# Interface changes in an antibody Fv against BolA

The Fv covered a mostly helical patch of gammaproteobacterial BolA, along with a neighbouring loop and the edge of a strand. That surface offered a mix of hydrophobic, polar and charged side chains.

Target sequence: MVTTHDIKQWIETGLSESRVISAEGDGHHFEAVVLCPTFEGQTALTRHRLVYNALGSHMQSDIHALSLKTYTPDEYERG

Starting Fv: VH: QVQLQQSGPRLVRPSQTLSLTCAISGDSINYVAAVWSWIRQSPSRGLEWLGRTAVYMSGGNKYAVSVESRITVNPDTSRNQFTLQLNSVTPEDTALYYCARVGPGLPPPEYFDYWGQGTLVTVSS VL: QSALTQPASVSGSPGQSITISCTGTSSDIGRYDSVHWYQQHPDKAPKVLLYEVSKRLSGVSSRFSGSKSGNTASLTISGLQAEDQADYHCQSLDSSDVFVFGGGTKLTVL

This is the structural model for those sequences.
């Protein structure tokens, strides 16, 4: 069974400089909040696709639904 | 190599639902970071993006405001295809309809790299 | 959602240079380098030439170049050839994650 720890580890390993500050889920449907300085100047769609790329095949075989909120560290500190 | 093959009716009556199918070969509809879209083209409006699906993404459907009350884009992973349904059509929906992919990659591209062959749909009584 | 504005037509003679403009807003072209150019010959689907303002896809002639300033992007075709006669479309992705296209420009080579 996929855990929120697995999701955090996979994202942070696959997306350089990223930090997952929260991850929630029931084993099938997950939500994660991801910070990454390289999100600067990127659309929300591109930021989400960067995270999905970092997860790679896990999105097809292990994670079936993942909702994302994406921020740069600066954006998160202001909000 | 990726190929998108379209199918569906070429004549639809006003007030009916326009349904088109895009079959994917050489790629998987749930390939990570891929985005699958419908786009139409008419002389009066040029190219017009209608909507997309991204199977791996929760809430991965998004639609253009101009059609959002009438459109559905549905993935079918078992058949490796996705569909367009546009309800309550009028003659203004007459256009050449394309399916298209925004492919994966690093950094993820934001342009359409593969297109279907196009289907000219006429909405007329 | 706003369409990007392109001139309806442009013409030039073989060997000349021409420029096609694409004007958007501060929410798309003015905000991101998400500006892409497509060439479309009759009865064919559009084919991407340039992406991210100025980057050429492999196999695209260096006669095609791109730039932007503020909310306006430009495609320049130098050394016009007969086969350049086609429709040209610009496309962006706006801050609401909506894909937007220009109205298209018909290039005639005389």
């Amino acid at each position: 069974m996929v855990t929120t720890h697995d999701i955090k580890q996979w994202i942070e390993t696959g997306l350089s400089e990223s930090r997952v500050i929260s991850a929630e889920g029931d084993g099938h449907h997950f939500e994660a909040v991801v910070l990454c300085p390289t999100f600067e100047g990127q659309t929300a769609l591109t930021r989400h696709r960067l995270v999905y790329n970092a997860l790679g095949s896990h999105m097809q075989s292990d994670i079936h639904a993942l909702s994302l909120k994406t921020y740069t560290p600066d954006e998160y500190e202001r909000g | 190599q990726v190929q998108l093959q379209q199918s569906g009716p070429r004549l639809v009556r006003p007030s009916q639902t326009l349904s088109l199918t895009c079959a994917i070969s050489g790629d998987s509809i749930n390939y990570v970071a891929a985005v699958w879209s419908w786009i139409r083209q008419s002389p009066s409006r040029g190219l017009e993006w209608l909507g997309r699906t991204a199977v791996y993404m929760s809430g991965g459907n998004k639609y253009a405001v101009s059609v959002e009350s009438r459109i559905t884009v549905n993935p079918d992973t078992s058949r490796n295809q996705f569909t367009l349904q546009l309800n309550s059509v009028t003659p203004e929906d007459t256009a050449l309809y394309y399916c298209a992919r925004v492919g994966p990659g690093l950094p993820p591209p934001e342009y359409f790299d593969y297109w279907g062959q196009g289907t000219l749909v006429t909405v007329s009584s | 959602q706003s369409a990007l504005t392109q001139p309806a037509s442009v013409s030039g003679s073989p060997g000349q240079s021409i420029t096609i403009s694409c004007t958007g807003t501060s929410s798309d072209i003015g905000r991101y380098d998400s500006v892409h150019w497509y060439q479309q010959h009759p009865d064919k689907a559009p084919k991407v030439l340039l992406y991210e303002v100025s980057k050429r896809l492999s196999g695209v002639s260096s006669r095609f170049s791109g730039s932007k300033s503020g909310n306006t992007a430009s495609l320049t075709i130098s050394g016009l050839q007969a086969e350049d006669q086609a429709d040209y479309h610009c496309q962006s992705l706006d801050s609401s994650d909506v894909f937007v296209f220009g109205g298209g420009t018909k290039l005639t080579v005389l």

All structures and binding outcomes here were computed, and none was checked by experiment. Binder residues carry H: or L: for the heavy or light chain and are numbered sequentially along each; residues without a prefix belong to BolA. Each mutant was built on, and compared with, the best design so far, called the template.

## L:D97Y

With L:D97Y in place, the binder was predicted to fall far short of the template. This CDR-L3 aspartate had rested against L45 and hydrogen-bonded to its backbone. The tyrosine could not be placed reliably, but a bulky ring was probably a poor substitute for a short hydrogen-bond acceptor.

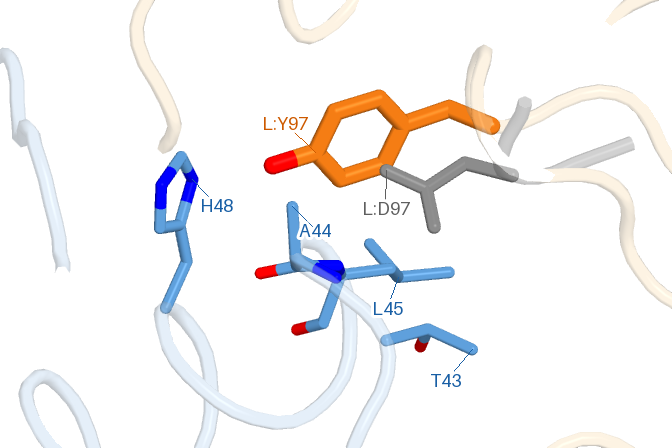
L:D97Y near T43, A44, L45 and H48, with the old side chain gray, the new one orange and target residues blue. Dashes in these pictures mark polar contacts in a single prediction; some don't hold up in repeat predictions, and the text doesn't count them.

## H:E110Q

In terms of predicted binding, H:E110Q was a step backward. The CDR-H3 glutamate had hydrogen-bonded to T43 and T46, whereas the glutamine's position was uncertain. The side chains are nearly the same size, suggesting that the threonines preferred a charged acceptor.

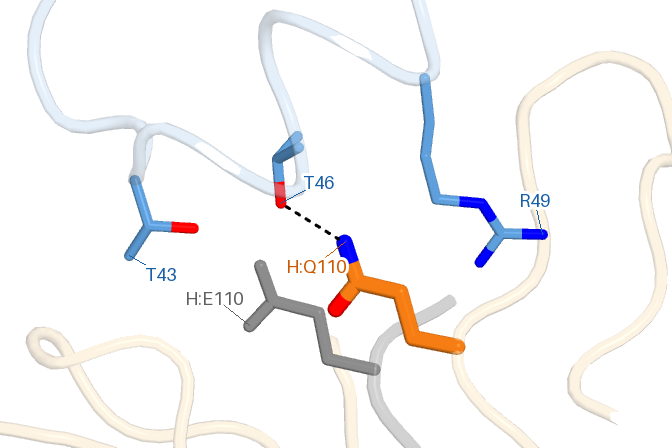
H:E110Q beside T43, T46 and R49.

## H:E110Y

H:E110Y severely hindered modelled binding. Again no dependable pose emerged. Tyrosine removed the carboxylate and added bulk where the threonines had been engaged, which may explain why it cost more than glutamine.

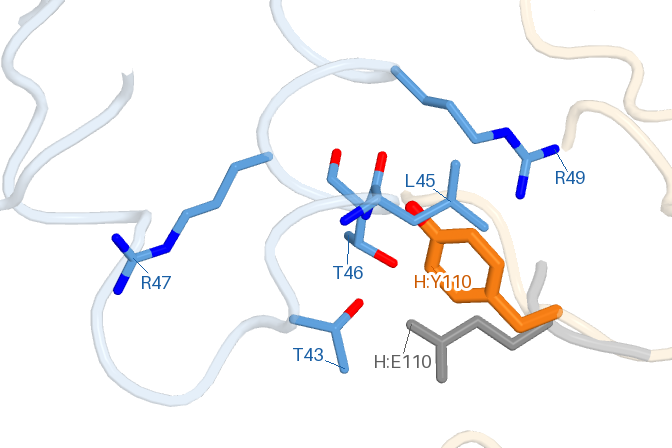
H:E110Y laid onto the template's pose, near T43, T46 and R49.

## H:Y31K and H:V35I

The mutant with H:Y31K and H:V35I was expected to bind more tightly, and it became the template. In CDR-H1, H:I35 kept valine's contact with R49 and also reached L45, while H:K31 only grazed Q60, as the tyrosine had. Packing of H:A33 against R49 and of L:F99 against L45 receded. Isoleucine's extra carbon plausibly filled space, but neither change was tested alone.

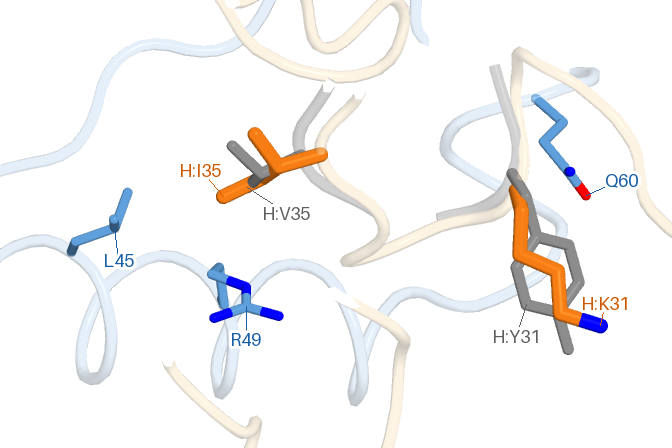
H:V35I and H:Y31K with L45, R49 and Q60.

## L:F99I

The L:F99I change seemed to hurt badly in the prediction. The CDR-L3 phenylalanine only brushed L45 in this template, and isoleucine made no lasting target contact. So small a loss hardly explained the result; the ring may also have supported the surrounding loops.

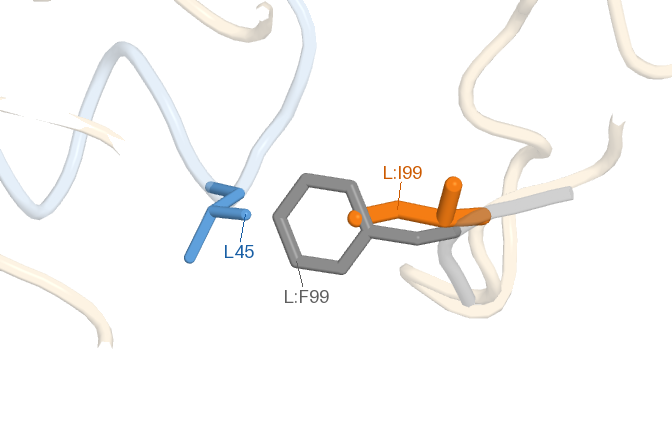
L:F99I beside L45.

## H:A33H and H:V102Y

With H:A33H and H:V102Y, the modelled binder fell far below the template. H:H33 kept the backbone hydrogen bond to R49, and H:Y102 in CDR-H3 skimmed that arginine as valine had. Elsewhere, H:G103 lost its backbone bond to R49, H:S58 left S67, and H:V32 traded Q60 for N53. New packing of H:R52 against L45 and H:L106 against R49 did not compensate. One or both larger side chains probably displaced the loops.

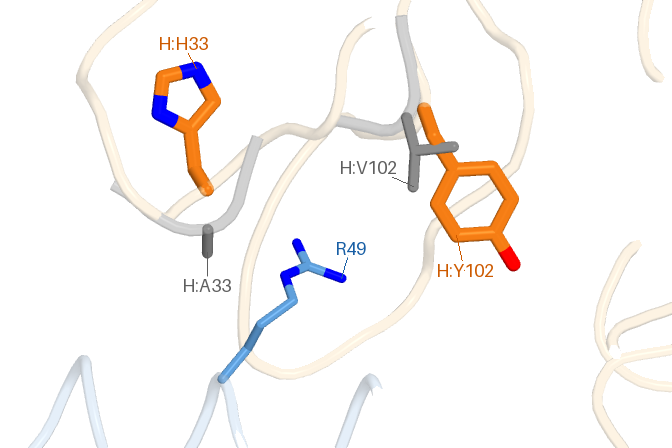
H:A33H and H:V102Y around R49, with the old binder laid onto the new pose.

## L:S34N

For computed binding, L:S34N was an improvement, and it was carried forward. The CDR-L1 serine had no consistent target contact, while asparagine just reached T43; H:Y56 meanwhile lost its packing against Y52. The longer polar side chain may have fitted better beside T43, though such a faint contact was thin evidence.

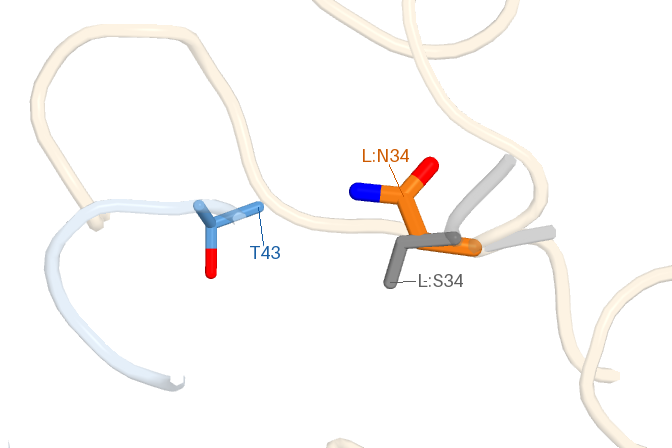
L:S34N beside T43.

## L:F99S

L:F99S greatly hindered predicted binding. In the current template the phenylalanine sat against L45 again, and the serine mutant gave no trustworthy pose. Together with the isoleucine result, this suggested a need for the large aromatic ring.

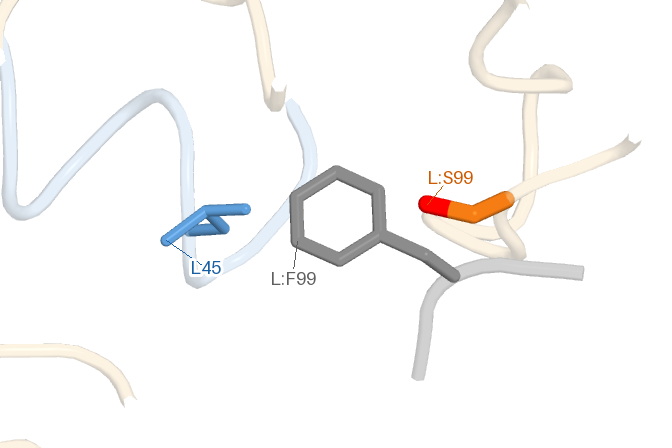
L:F99S beside L45.

## H:G103E

The H:G103E mutant was expected to bind more weakly than the template. The backbone hydrogen bond from this CDR-H3 position to R49 survived, glutamate added no contact, and L:Y32 came away from G41. Perhaps the loop needed glycine's flexibility or small size.

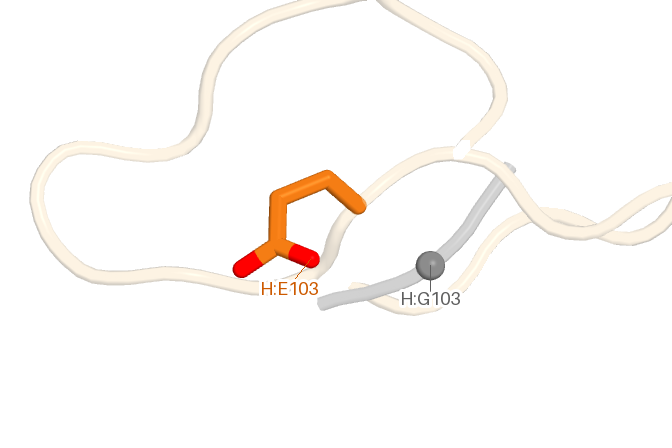
H:G103E, with no target residue close enough to draw.

## H:A33F

The H:A33F change seemed to do heavy damage to modelled binding. Phenylalanine kept alanine's backbone bond to R49 and added packing against N53, but H:G105 lost its backbone hydrogen bond to N53, and H:Y56 left M59. The ring likely intruded where CDR-H3 met the helix, gaining a contact at its neighbour's expense.

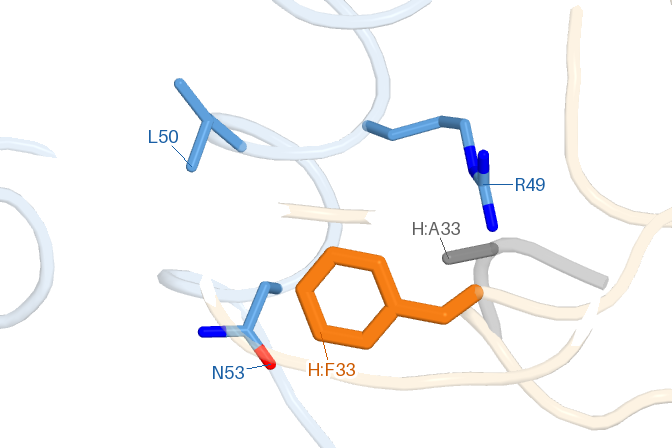
H:A33F with R49, L50 and N53.

## H:Y56S

With H:Y56S in place, the binder was predicted to underperform the template. The CDR-H2 tyrosine had lain against M59, Q60 and H64, whereas serine scarcely reached Y52 and M59. H:M57 also lost its packing against L45. Serine apparently gave up the ring's coverage and offered little in return.

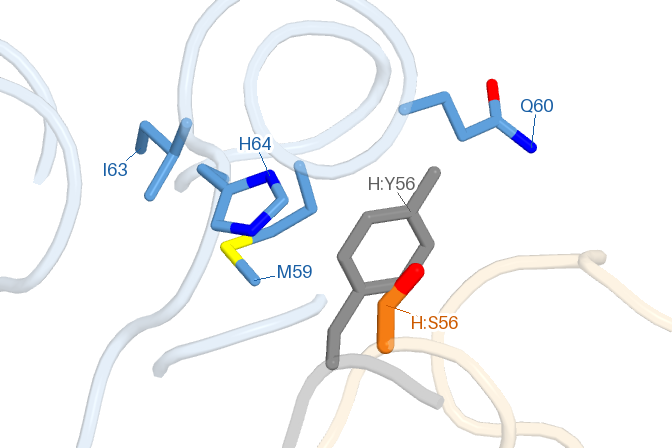
H:Y56S near M59, Q60, I63 and H64.

## H:V32H and H:P109D

In predicted binding, H:V32H with H:P109D was a large step backward. Valine had nestled against Y52, M59 and Q60; histidine merely brushed Y52 and Q60. In CDR-H3, H:D109 replaced proline's backbone hydrogen bond to R49 with a salt bridge. H:E110 also formed a salt bridge to R49 and, like H:P107, gained packing against it. However, H:I35 and H:P108 lost their packing there, and H:Y56 left M59. The charge pairs seemingly could not repay the disrupted fit, although the blame could not be assigned to either change.

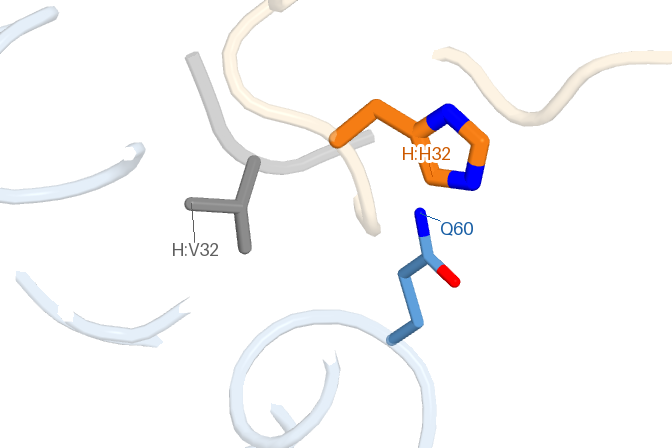
H:V32H near Q60, with the old binder laid onto the new pose.

## H:Y56D

H:Y56D was computed to be binding-neutral, so the template stayed. Aspartate exchanged the ring's packing against M59, Q60 and H64 for a hydrogen bond to Q60, possibly the compensation that serine lacked. H:M57 lost L45 here too, so that loss alone was unlikely to explain the serine result.

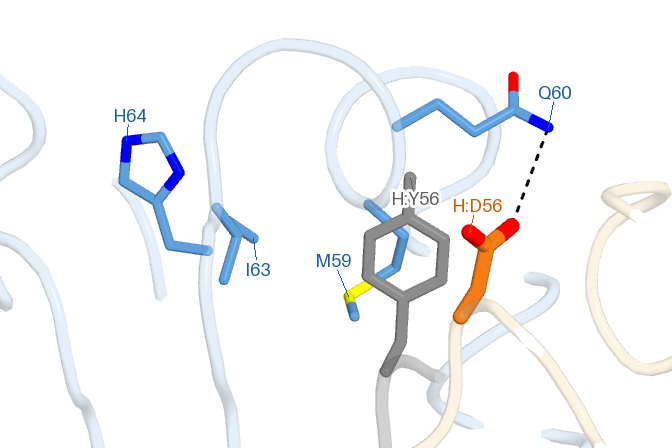
H:Y56D near M59, Q60, I63 and H64.

## H:R52Y and H:Y56W

The mutant with H:R52Y and H:Y56W was expected to bind about as tightly as the template and was not kept. H:Y52, like the arginine before it, made only glancing contact with L45. Tryptophan leaned on R49 and Y52 instead of M59, Q60 and H64, while H:P108 gained T46 and H:M57 lost L45. Gains and losses may have cancelled.

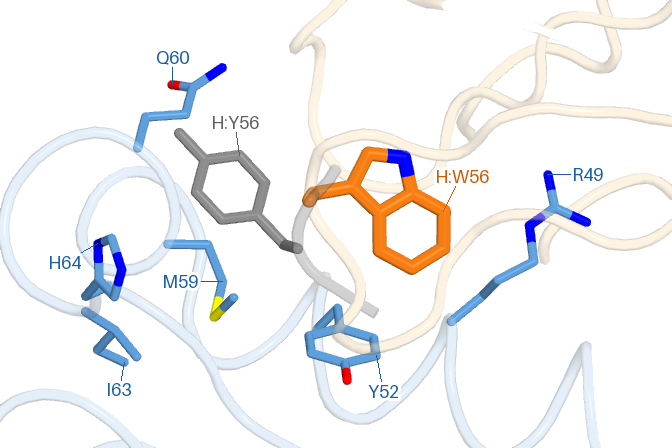
H:Y56W among R49, Y52, M59, Q60 and H64.

## H:Y56F

The H:Y56F change seemed to make no real difference to predicted binding, and tyrosine was retained. Phenylalanine settled against Y52 in place of M59, Q60 and H64. The hydroxyl therefore looked dispensable, and a ring appeared to have alternative resting places here.

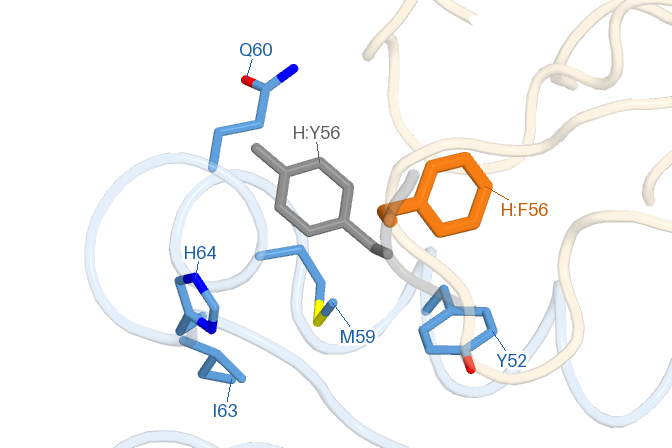
H:Y56F with Y52, M59, Q60 and H64.

## H:G103Y

With H:G103Y, the modelled binder trailed the template by a wide margin. The position's own backbone bond to R49 persisted, and H:E110 gained a salt bridge to R49. But the hydrogen bonds from H:G105 to N53, H:P109 to R49 and H:E110 to T43 disappeared. As with glutamate, a side chain seemed unwelcome, and the larger one probably distorted CDR-H3 more.

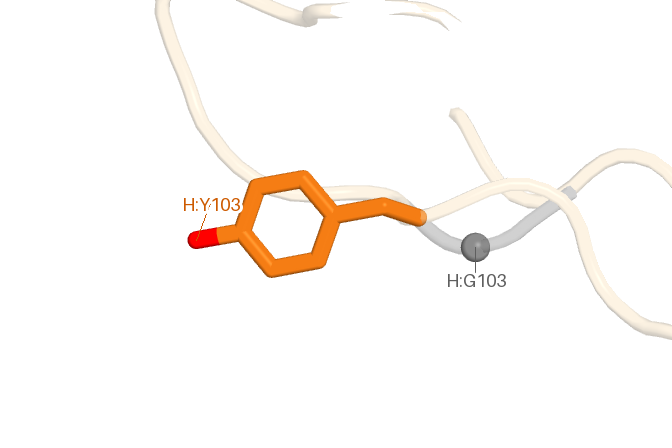
H:G103Y, with no target residue near enough to show.

## H:G59P

In terms of predicted binding, H:G59P improved on the template and was kept. Neither glycine nor proline held a steady target contact at this CDR-H2 position, though nearby H:Y56 shifted its packing from M59 to Y52. Direct contacts did not explain the gain. Proline restricts the backbone and may have steadied a useful loop shape.

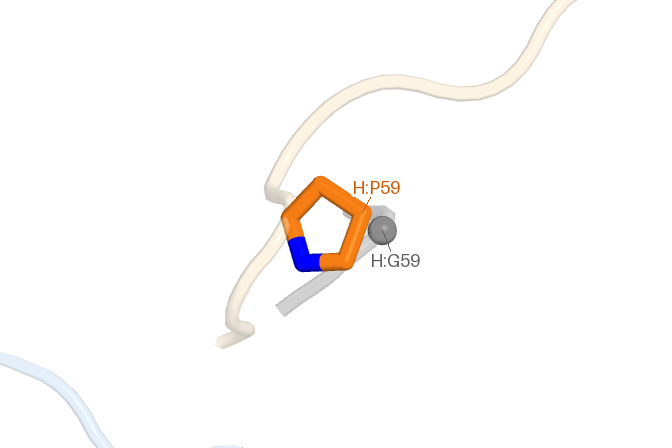
H:G59P, with no target residue close enough to appear.

## The resulting design and what BolA wanted

The best design overall combined H:Y31K, H:V35I, H:G59P and L:S34N. It was predicted to bind far better than the starting Fv, with a confidently modelled interface.

Final Fv: VH: QVQLQQSGPRLVRPSQTLSLTCAISGDSINKVAAIWSWIRQSPSRGLEWLGRTAVYMSPGNKYAVSVESRITVNPDTSRNQFTLQLNSVTPEDTALYYCARVGPGLPPPEYFDYWGQGTLVTVSS VL: QSALTQPASVSGSPGQSITISCTGTSSDIGRYDNVHWYQQHPDKAPKVLLYEVSKRLSGVSSRFSGSKSGNTASLTISGLQAEDQADYHCQSLDSSDVFVFGGGTKLTVL

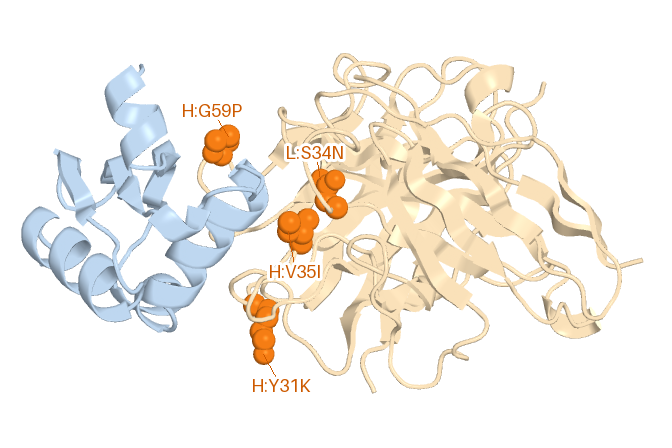
The whole final complex, with BolA pale blue, the binder pale orange and side chains that differ from the start as orange spheres.

The predictions favored a binder that surrounded L45 and R49. L45 took hydrophobic packing from H:I35, H:M57, L:L93 and the aromatic L:F99, with the short acceptor L:D97 at its backbone. R49 was held by the backbones of H:A33, H:G103 and H:P109. On either side, the H:E110 carboxylate engaged T43 and T46, and the H:G105 backbone bonded to N53.

Toward the edges, the favored design had a compact hydrophobe at H:32, asparagine at L:34 and proline at H:59. H:56 was tolerant, accepting a ring or a hydrogen-bonding aspartate, though serine fell short. The predictions argued against bulk at H:33 or H:103, against replacing L:D97, L:F99 or H:E110, and against adding salt bridges to R49 at the cost of the packing and backbone hydrogen bonds around it.